# Mutating a nanobody against Anaerococcus Prp

The starting design is a 124-residue nanobody (VHH) that sets all three CDRs against a helix, loop and strand of the ribosomal processing cysteine protease Prp from Anaerococcus.

Target sequence: MINVDLLIKEGRTVGYEIRGHADFAEHGTDIVCSAVTILAYTCINTLDKYVTDVDFIDDGDILKLKTCENSKEVDVVFDYFETGIQTLLGNYSDYVKLNYKET

Starting nanobody: EVQLVESGGGLVQPGGSLRLSCAASGFTFRSKSMSWVRQAPGKGLEWIGRIMIVGFAKYNPSLESLVTISRDNSKNTLYLQMNSLRAEDTATYYCARVKSGSAYLSGIENMDVWGQGTTVTVSS

Predicted structure:
Amino acid sequence: MINVDLLIKEGRTVGYEIRGHADFAEHGTDIVCSAVTILAYTCINTLDKYVTDVDFIDDGDILKLKTCENSKEVDVVFDYFETGIQTLLGNYSDYVKLNYKET
Amino acid sequence: EVQLVESGGGLVQPGGSLRLSCAASGFTFRSKSMSWVRQAPGKGLEWIGRIMIVGFAKYNPSLESLVTISRDNSKNTLYLQMNSLRAEDTATYYCARVKSGSAYLSGIENMDVWGQGTTVTVSS
């Protein structure tokens, strides 16, 4: 089970935390792990074009991303990421969970 | 203080290989895109490539077969691997930090911190 936490502050997405990718070696889970990973990586690489300060950690157990900047571009990038996870949930809800965490 | 310090330059024979290092300090290295740029004697700056925060590097198409950019976030170090070197690869090689919040562009316009450079001479 991959857990995707969207970090919410004052009604806006400000980051994510992703856990559980260590258990994805079983059949059918490699596709889901790869899809979540590419969504997460694309999110951070795209944000780097639009914000001056991002905090990103990949320690093997958790992927974390946070930014304090507010803009339309940031909102669109996080909306894309959220939509991508929701699209995965349409067919892979047994392997991915999306949560919202107030910060 | 933000610093980039390149090393590993020197004299190398044609056809040889060389790995340059760039030691970063004074900022959160893992959260920045990084770039390599070179300047041949008497020439302008030539962008080599950019490594993203995660995943991959993008290269100047004319240099793509020559170079590989990598990073080791645990050592705050950027690398440039160069293979099959030619006399025309003689240059000063610079490490640079990509300015965040810029529209994505290939090239040198979006660098906010530069190292002092390391010199590579390709000669018999």
């Amino acid at each position: 089970m991959i857990n995707v936490d969207l970090l919410i502050k004052e009604g806006r997405t400000v980051g994510y935390e992703i856990r559980g990718h260590a258990d994805f070696a079983e059949h059918g889970t490699d596709i889901v792990c790869s899809a979540v990973t590419i969504l997460a990586y694309t999110c951070i690489n795209t944000l780097d074009k639009y914000v001056t300060d991002v905090d990103f950690i990949d320690d093997g157990d958790i992927l974390k991303l946070k930014t304090c900047e507010n803009s339309k571009e940031v909102d669109v990038v996080f909306d894309y990421f959220e939509t991508g996870i929701q699209t995965l949930l349409g067919n892979y809800s047994d392997y991915v969970k999306l949560n919202y965490k107030e910060t | 203080e933000v610093q980039l310090v390149e090393s590993g330059g020197g004299l190398v024979q044609p056809g040889g290989s060389l790995r340059l290092s760039c030691a970063a300090s004074g900022f959160t290295f893992r959260s920045k895109s990084m770039s390599w740029v070179r300047q041949a004697p008497g020439k302008g700056l030539e962008w080599i490539g950019r490594i993203m925060i995660v995943g991959f590097a993008k290269y100047n198409p004319s240099l793509e077969s020559l170079v590989t950019i990598s990073r080791d976030n645990s050592k705050n170090t950027l690398y440039l691997q160069m293979n099959s070197l030619r006399a025309e690869d003689t240059a000063t090689y610079y490490c640079a930090r990509v300015k965040s919040g810029s529209a994505y562009l290939s090239g040198i316009e979006n660098m906010d911190v530069w190292g002092q450079g390391t010199t590579v001479t390709v000669s018999s």

Numbering runs sequentially along each chain, without an antibody scheme. In CDR1, R30 and S31 hydrogen-bond to the backbone of target F56, and S33 to target D48. In CDR2, R50 forms a salt bridge with target D48, while M52, I53 and V54 cover target Y41, I44, N45 and F56. CDR3 follows the end of the helix, around target D48, K49, V51 and T52.

All structures and binding outcomes here are computed, not measured. Each trial modifies the best design so far, which I call the reference, and is compared with it. Mutations are always in the binder.

## Trial 1: R30T, Y104W

Binder R30 bonds to the backbone of target F56, and Y104 rests on target K49. Here's my read on R30T with Y104W: probably a loss in predicted affinity. The variant has no reliable pose, so contacts can't tell us which mutation is responsible. The starting design stays the reference.

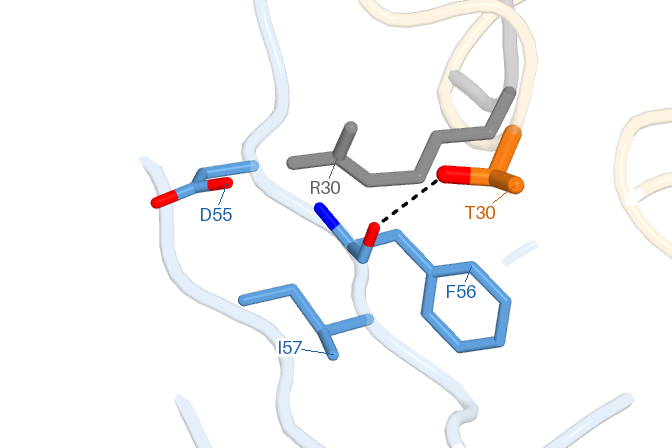
R30T near target D55, F56 and I57, with the old side chain gray, the new one orange and target residues blue. Throughout, dashed lines are the polar contacts of just the one model drawn; the description keeps to bonds found in a majority of the models.

## Trial 2: S100G, Y104D

Binder S100 hydrogen-bonds to target D48 and touches target T52, while Y104 lies against target K49. Note: S100G with Y104D is expected to strengthen the complex greatly. This becomes the reference.

G100 only grazes the target and D104 makes no lasting contact, but binder K32 gains a salt bridge with target D53. Removing the side chain at 100 may let the loops settle closer, though Y104D could contribute too.

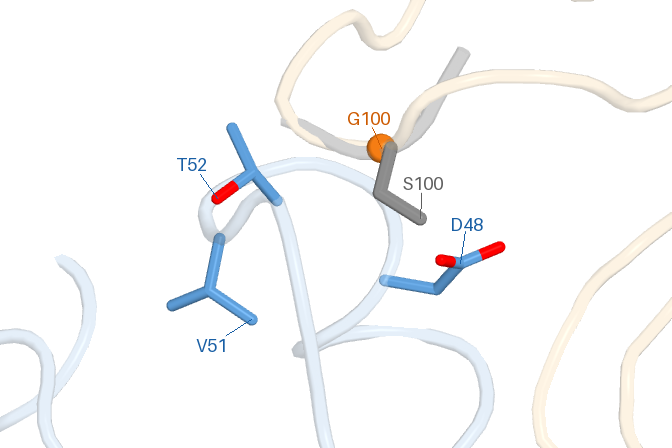
S100G beside target D48, V51 and T52.

## Trial 3: S33K, G101D, S102D, A103H

Binder S33 bonds to target D48. G101 pairs backbone to backbone with target D48 and V51, as S102 does with target K49, which A103 also touches. Introducing these four mutations sharply lowers predicted affinity, and no dependable pose emerges. Aspartates so close to target D48 may be repelled, among other possible causes.

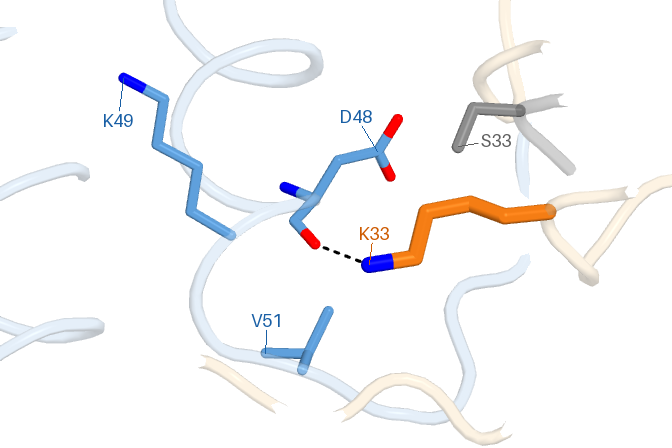
S33K with target D48, K49 and V51.

## Trial 4: S31N, S102V, L105Y, S106A

In the reference, S31 just brushes target V54 and F56, S102 bonds to the backbone of target K49, and L105 and S106 have no stable contact. With these mutations, computed affinity stays about where it was, so none is kept.

N31 bonds to the backbone of target V54 and F56, V102 retains the backbone bond, and Y105 hydrogen-bonds to and leans on target K49. Extra contacts don't necessarily bring a net gain.

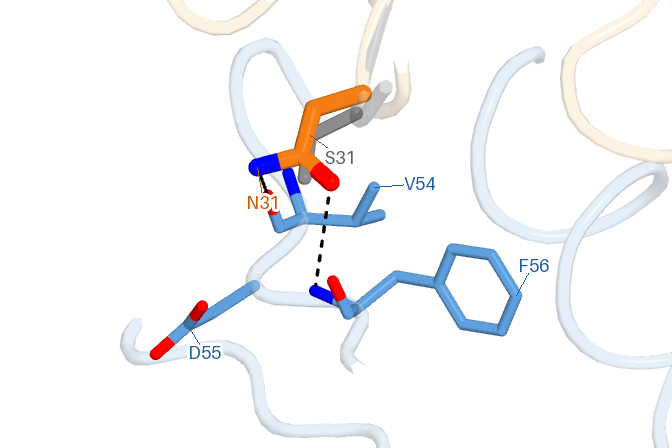
S31N alongside target V54, D55 and F56.

## Trial 5: S31Y, G100A

Both old residues touch lightly: S31 at target V54 and F56, and G100 at target D48, V51 and T52. My read on S31Y with G100A: probably a large loss in predicted affinity.

Y31 lies on target F56 and bonds to its backbone, and A100 meets target T52. However, binder R30 loses its bond to target F56, and K32 loses its links to target T52 and D53. Even a methyl at 100 may prop the interface open, although the bulky tyrosine could also displace CDR1.

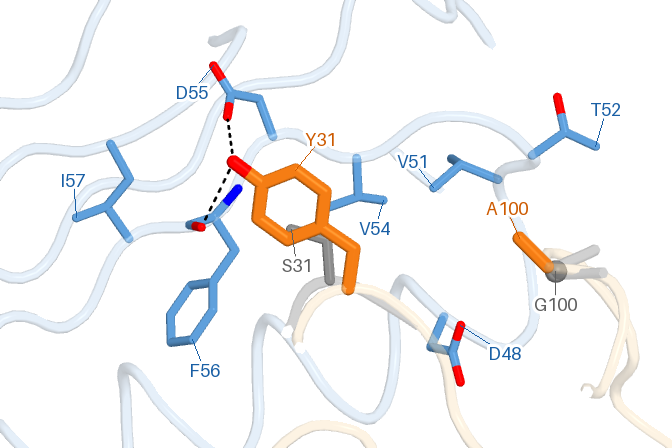
S31Y and G100A among target D48, V51, T52, V54 and F56.

## Trial 6: S31I, R50K, I53V, S102N

Binder R50 makes the salt bridge to target D48, and I53 nestles against target I44, D48 and F56. S31 skims target V54 and F56, and S102 bonds to target K49. This set is expected to weaken the complex severely, and its pose is uncertain. Lysine and valine look conservative, but may lack the reach of the residues they replace.

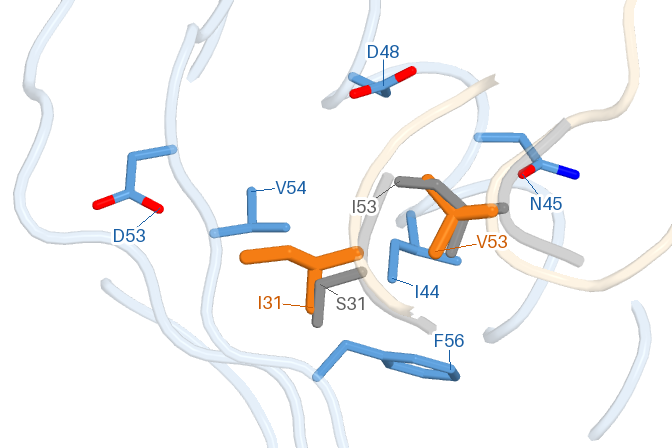
I53V and S31I near target I44, N45, D48, V54 and F56.

## Trial 7: S31D, S33D, R50L, I53L

Binder S33, R50 and I53 all engage target D48, with S31 lightly against target V54 and F56. Introducing these mutations lowers modelled affinity drastically, leaving no trustworthy pose. I suspect electrostatics: target D48 loses its positive partner and is offered a carboxylate at binder position 33.

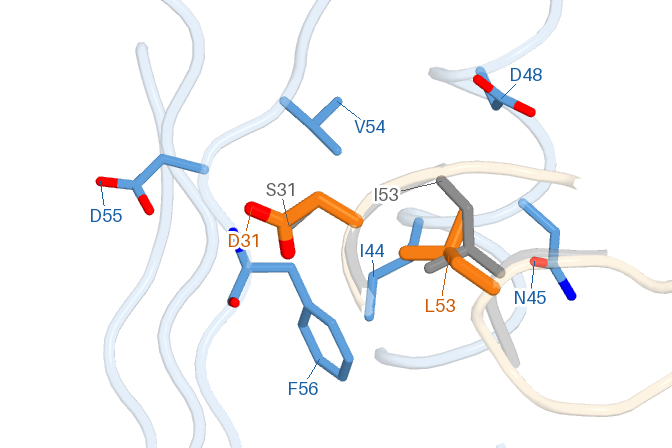
I53L and S31D laid onto the earlier design's pose, near target I44, N45, D48, D55 and F56.

## Trial 8: R30S, A103L

Binder R30 bonds to the backbone of target F56, and A103 sits against target K49. With R30S and A103L, predicted affinity hardly moves, and the reference stands.

S30 gives up the bond, while L103 reaches target Y50 as well as K49. Either the arginine's bond matters little, or the two effects cancel.

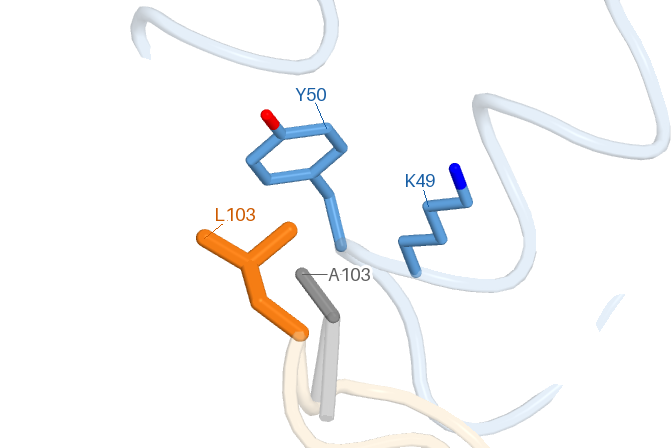
A103L beside target K49 and Y50.

## Trial 9: K32R, I53W, G100H, G101Q

Binder K32 holds target T52 and D53, I53 sits against target I44 and F56, and the glycines lie along target D48 and V51. Here's my read: probably a steep loss in computed affinity. The binder can't be placed with confidence. Every replacement is larger, so crowding is a reasonable guess.

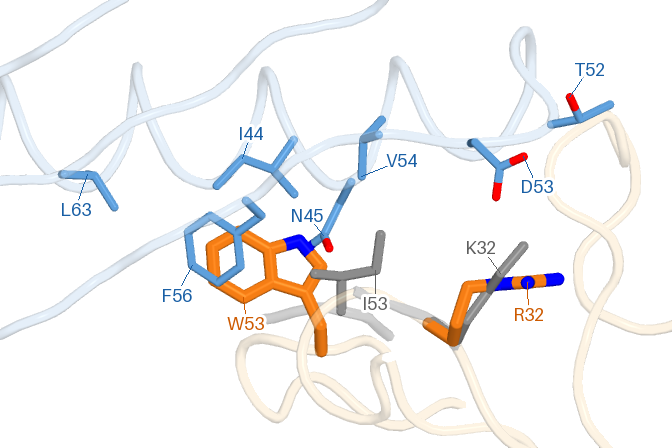
I53W and K32R superimposed on the earlier pose, with target I44, N45, T52, D53 and F56.

## Trial 10: M52S, G100L, G101E, A103Y

Binder M52 rests on target N45, the glycines run past target D48 and V51, and A103 touches target K49. Note: these mutations are expected to weaken the complex greatly. There is no convincing pose to inspect, but side chains at 100 and 101 could obstruct the close approach that backbone pairing needs.

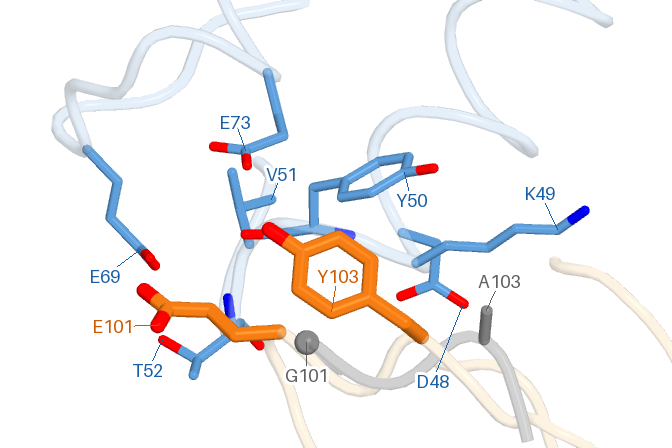
G101E and A103Y laid onto the earlier pose, near target D48, K49, Y50, V51 and T52.

## Trial 11: S31N, F56L, S102T, L105D

Binder S31 brushes target V54 and F56, and the binder's own F56 grazes target N45. S102 bonds to target K49, while L105 has no regular partner. Introducing these mutations raises predicted affinity, and all four enter the reference.

N31 bonds to the backbone of target V54 and F56 and also presses against that valine. L56 remains marginal, T102 touches only lightly, and D105 has no stable contact. Binder K58 ends up near the like-charged target K49. It's tempting to credit S31N, but it made similar bonds in trial 4 without a net gain, so the contacts don't fully explain this result.

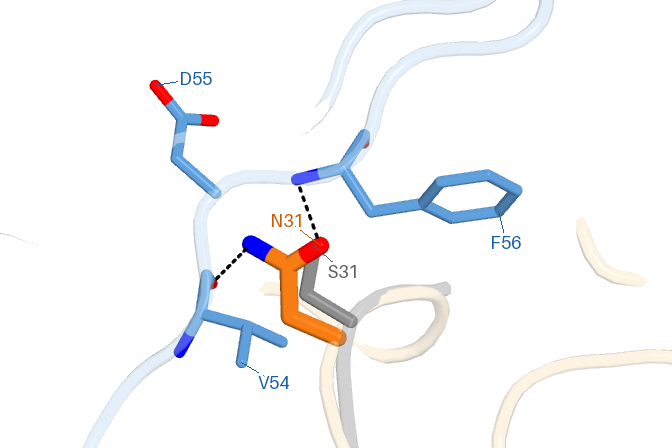
S31N with target V54, D55 and F56.

## Trial 12: R30S, G55I, A103P, M111L

Binder R30 bonds to target F56 and A103 touches target K49; G55 and M111 make no persistent contact. With these mutations, modelled affinity rises, and the set is carried forward.

I55 now lies against target Y41, and P103 keeps the contact with target K49. That lysine also gains packing from binder M52 and a backbone bond from T102. S30 only skims target F56, and L111 stays uninvolved. Covering the tyrosine ring and stiffening CDR3 are both plausible benefits, though neither is isolated here.

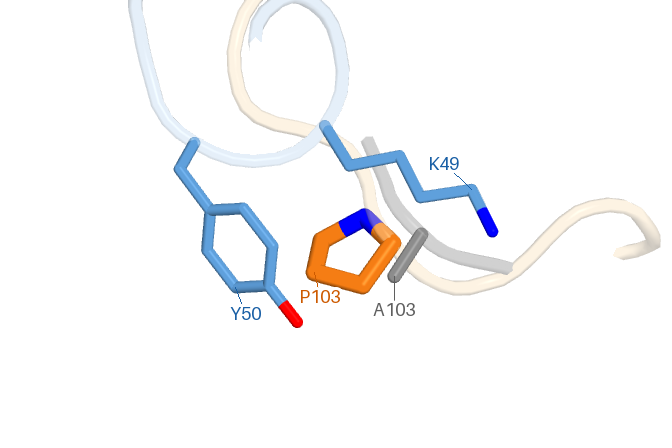
A103P next to target K49 and Y50.

## Trial 13: S33K, G101W

Binder S33 hydrogen-bonds to target D48, and G101 pairs with the backbone of target D48 and V51. My read on S33K with G101W: probably a major loss in predicted affinity. No reliable pose results. Lysine near an aspartate sounds attractive, but there may be too little room for it, for the tryptophan, or for both.

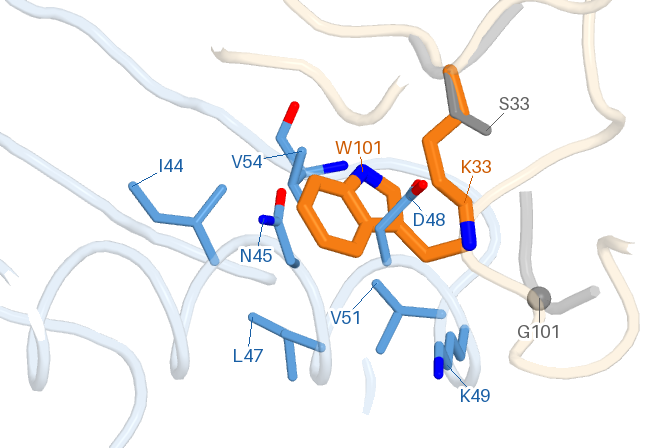
G101W and S33K placed on the earlier pose, around target N45, D48, K49 and V51.

## Trial 14: V54T, T102Q

Binder V54 contacts target Y41 and F56 and bonds through its backbone to target N45. T102 pairs with the backbone of target K49. V54T with T102Q is expected to weaken the complex.

T54 keeps those contacts and adds hydrogen bonds to target N45 and the backbone of target Y41. Q102 retains its bond, but binder M52 slips off target K49. The new bonds may not repay the cost of stripping water from a hydroxyl between aromatic rings, although T102Q could share the blame.

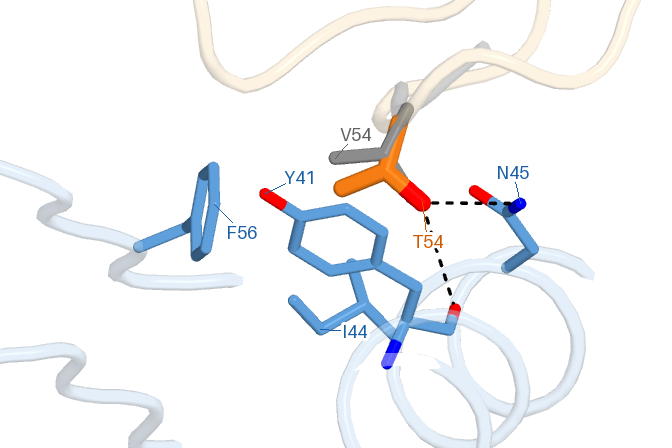
V54T among target Y41, I44, N45 and F56.

## Trial 15: S30D, I55L, G100Y, G101V

Binder S30 grazes target F56, I55 covers target Y41, and the glycines track target D48 and V51. Introducing these mutations lowers computed affinity by a wide margin.

D30 and L55 behave much like their predecessors. Y100 meets target T52, while V101 presses on target D48 and K49 but loses the bond to target V51. Binder R50 loses its salt bridge, and M52 its contact with target K49. The added bulk seems to buy packing at the expense of better interactions.

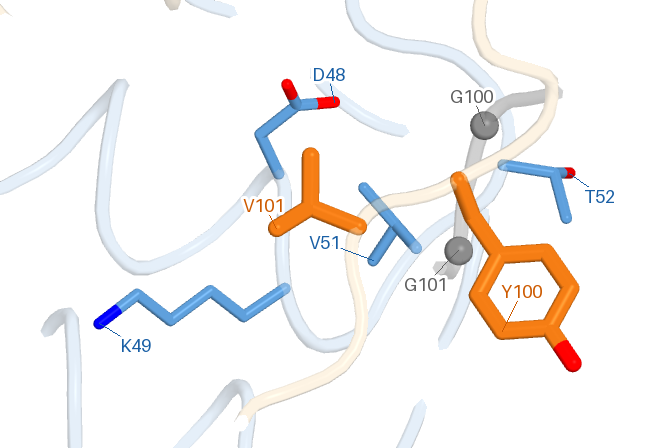
G101V and G100Y near target D48, K49, V51 and T52, with the old binder laid onto the new pose.

## Trial 16: I53V, V54A

Binder I53 fits against target I44, D48 and F56, and binder V54 against target Y41 and F56. With I53V and V54A, predicted affinity falls steeply.

V53 keeps its partners, but A54 no longer reaches target F56. Binder R50 loses its salt bridge, and M52 and P103 leave target K49. New contacts from N31 to target V54 and from D105 to target K49 don't compensate. Trimming this hydrophobic pair probably shifts how the whole binder sits.

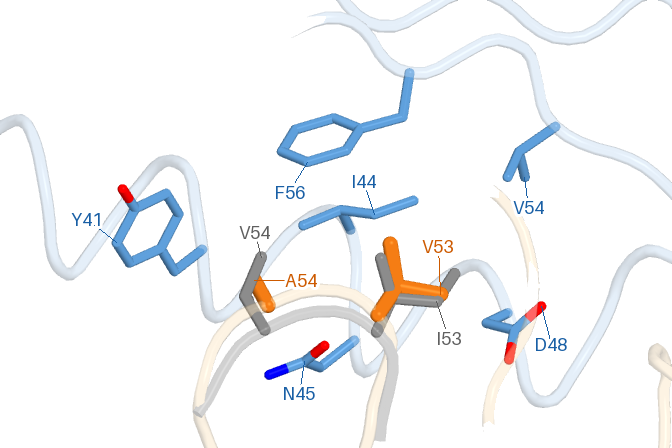
I53V and V54A facing target Y41, I44, N45, D48 and F56.

## Trial 17: S33I, R50L, G100L, G101I

These binder residues surround target D48: S33 and G101 hydrogen-bond to it, R50 pairs with its charge, and G100 brushes it. Here's my read: probably a very large loss in modelled affinity. The pose is unresolved, but enclosing a carboxylate in hydrocarbon would likely be costly.

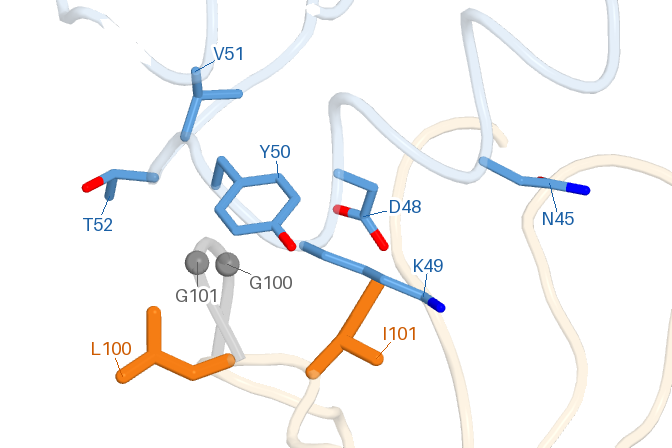
G101I and G100L overlaid on the earlier pose, by target D48, K49, V51 and T52.

## Trial 18: N31Q, G100R, G101I, P103L

Binder N31 bonds to the backbone of target V54, the glycines follow the helix end, and P103 leans on target K49. Note: this combination is expected to weaken the complex severely. It yields no credible pose, though the result fits the other trials that replace either glycine.

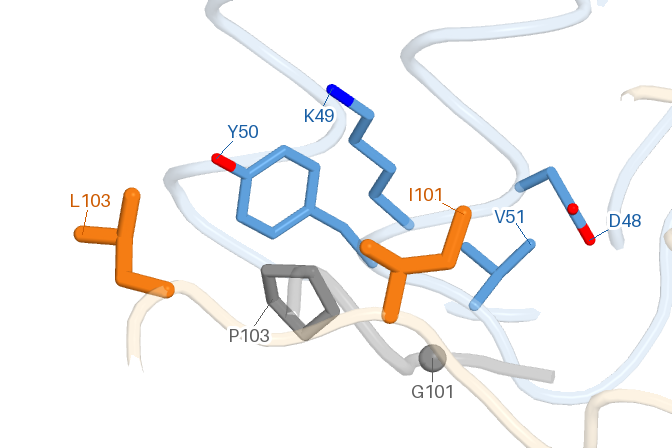
G101I and P103L laid onto the earlier pose, beside target D48, K49, Y50 and V51.

## Trial 19: I55P, E109D

Binder I55 rests on target Y41, while E109 has no consistent contact. Introducing I55P and E109D lowers predicted affinity.

Neither new residue holds the target. Binder R50 loses its salt bridge, M52 leaves target K49, and binder V54 leaves target F56. Proline may distort CDR2 as well as uncover the tyrosine, though E109D isn't tested separately.

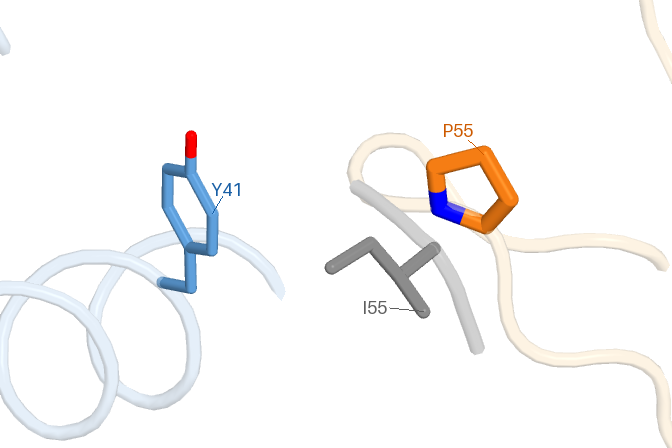
I55P near target Y41.

## The overall best design and what Prp wants

The best design comes from trial 12 and is predicted to bind far better than the start. It carries S100G and Y104D from trial 2; S31N, F56L, S102T and L105D from trial 11; and R30S, G55I, A103P and M111L from trial 12.

Final nanobody: EVQLVESGGGLVQPGGSLRLSCAASGFTFSNKSMSWVRQAPGKGLEWIGRIMIVILAKYNPSLESLVTISRDNSKNTLYLQMNSLRAEDTATYYCARVKGGTPDDSGIENLDVWGQGTTVTVSS

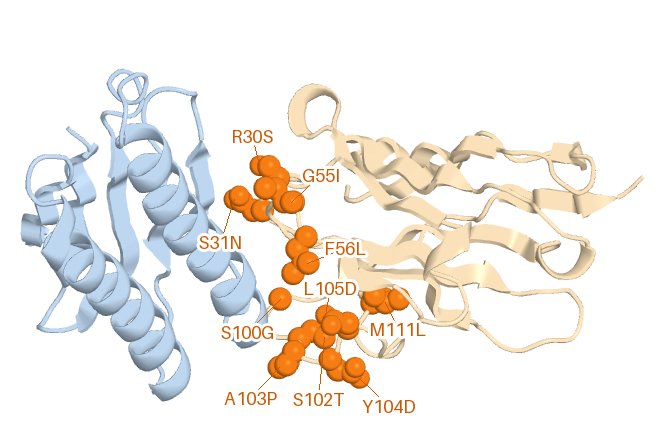
The final complex, with the target pale blue, the binder pale orange and side chains that differ from the start as orange spheres.

In this confidently modelled interface, the predictions favor aliphatic side chains over target Y41, I44 and F56, supplied by binder I53, V54 and I55. The backbone at binder 53 and 54 bonds to target N45, while M52 spans target N45 and K49. The target's acids call for polar partners: S33 and R50 for target D48, and K32 for target D53.

They also favor glycine at binder 100 and 101, where CDR3 meets the end of the target helix backbone to backbone. Binder positions 30, 31, 102 and 103 look more tolerant, with asparagine at 31 suited to the exposed backbone of target V54.

The predictions argue against adding side chains to those glycines, shrinking the CDR2 hydrophobic patch or making it polar, putting proline at binder 55, and replacing the partners of target D48. Since every trial combines mutations, these recurring patterns are firmer than a verdict on any single one.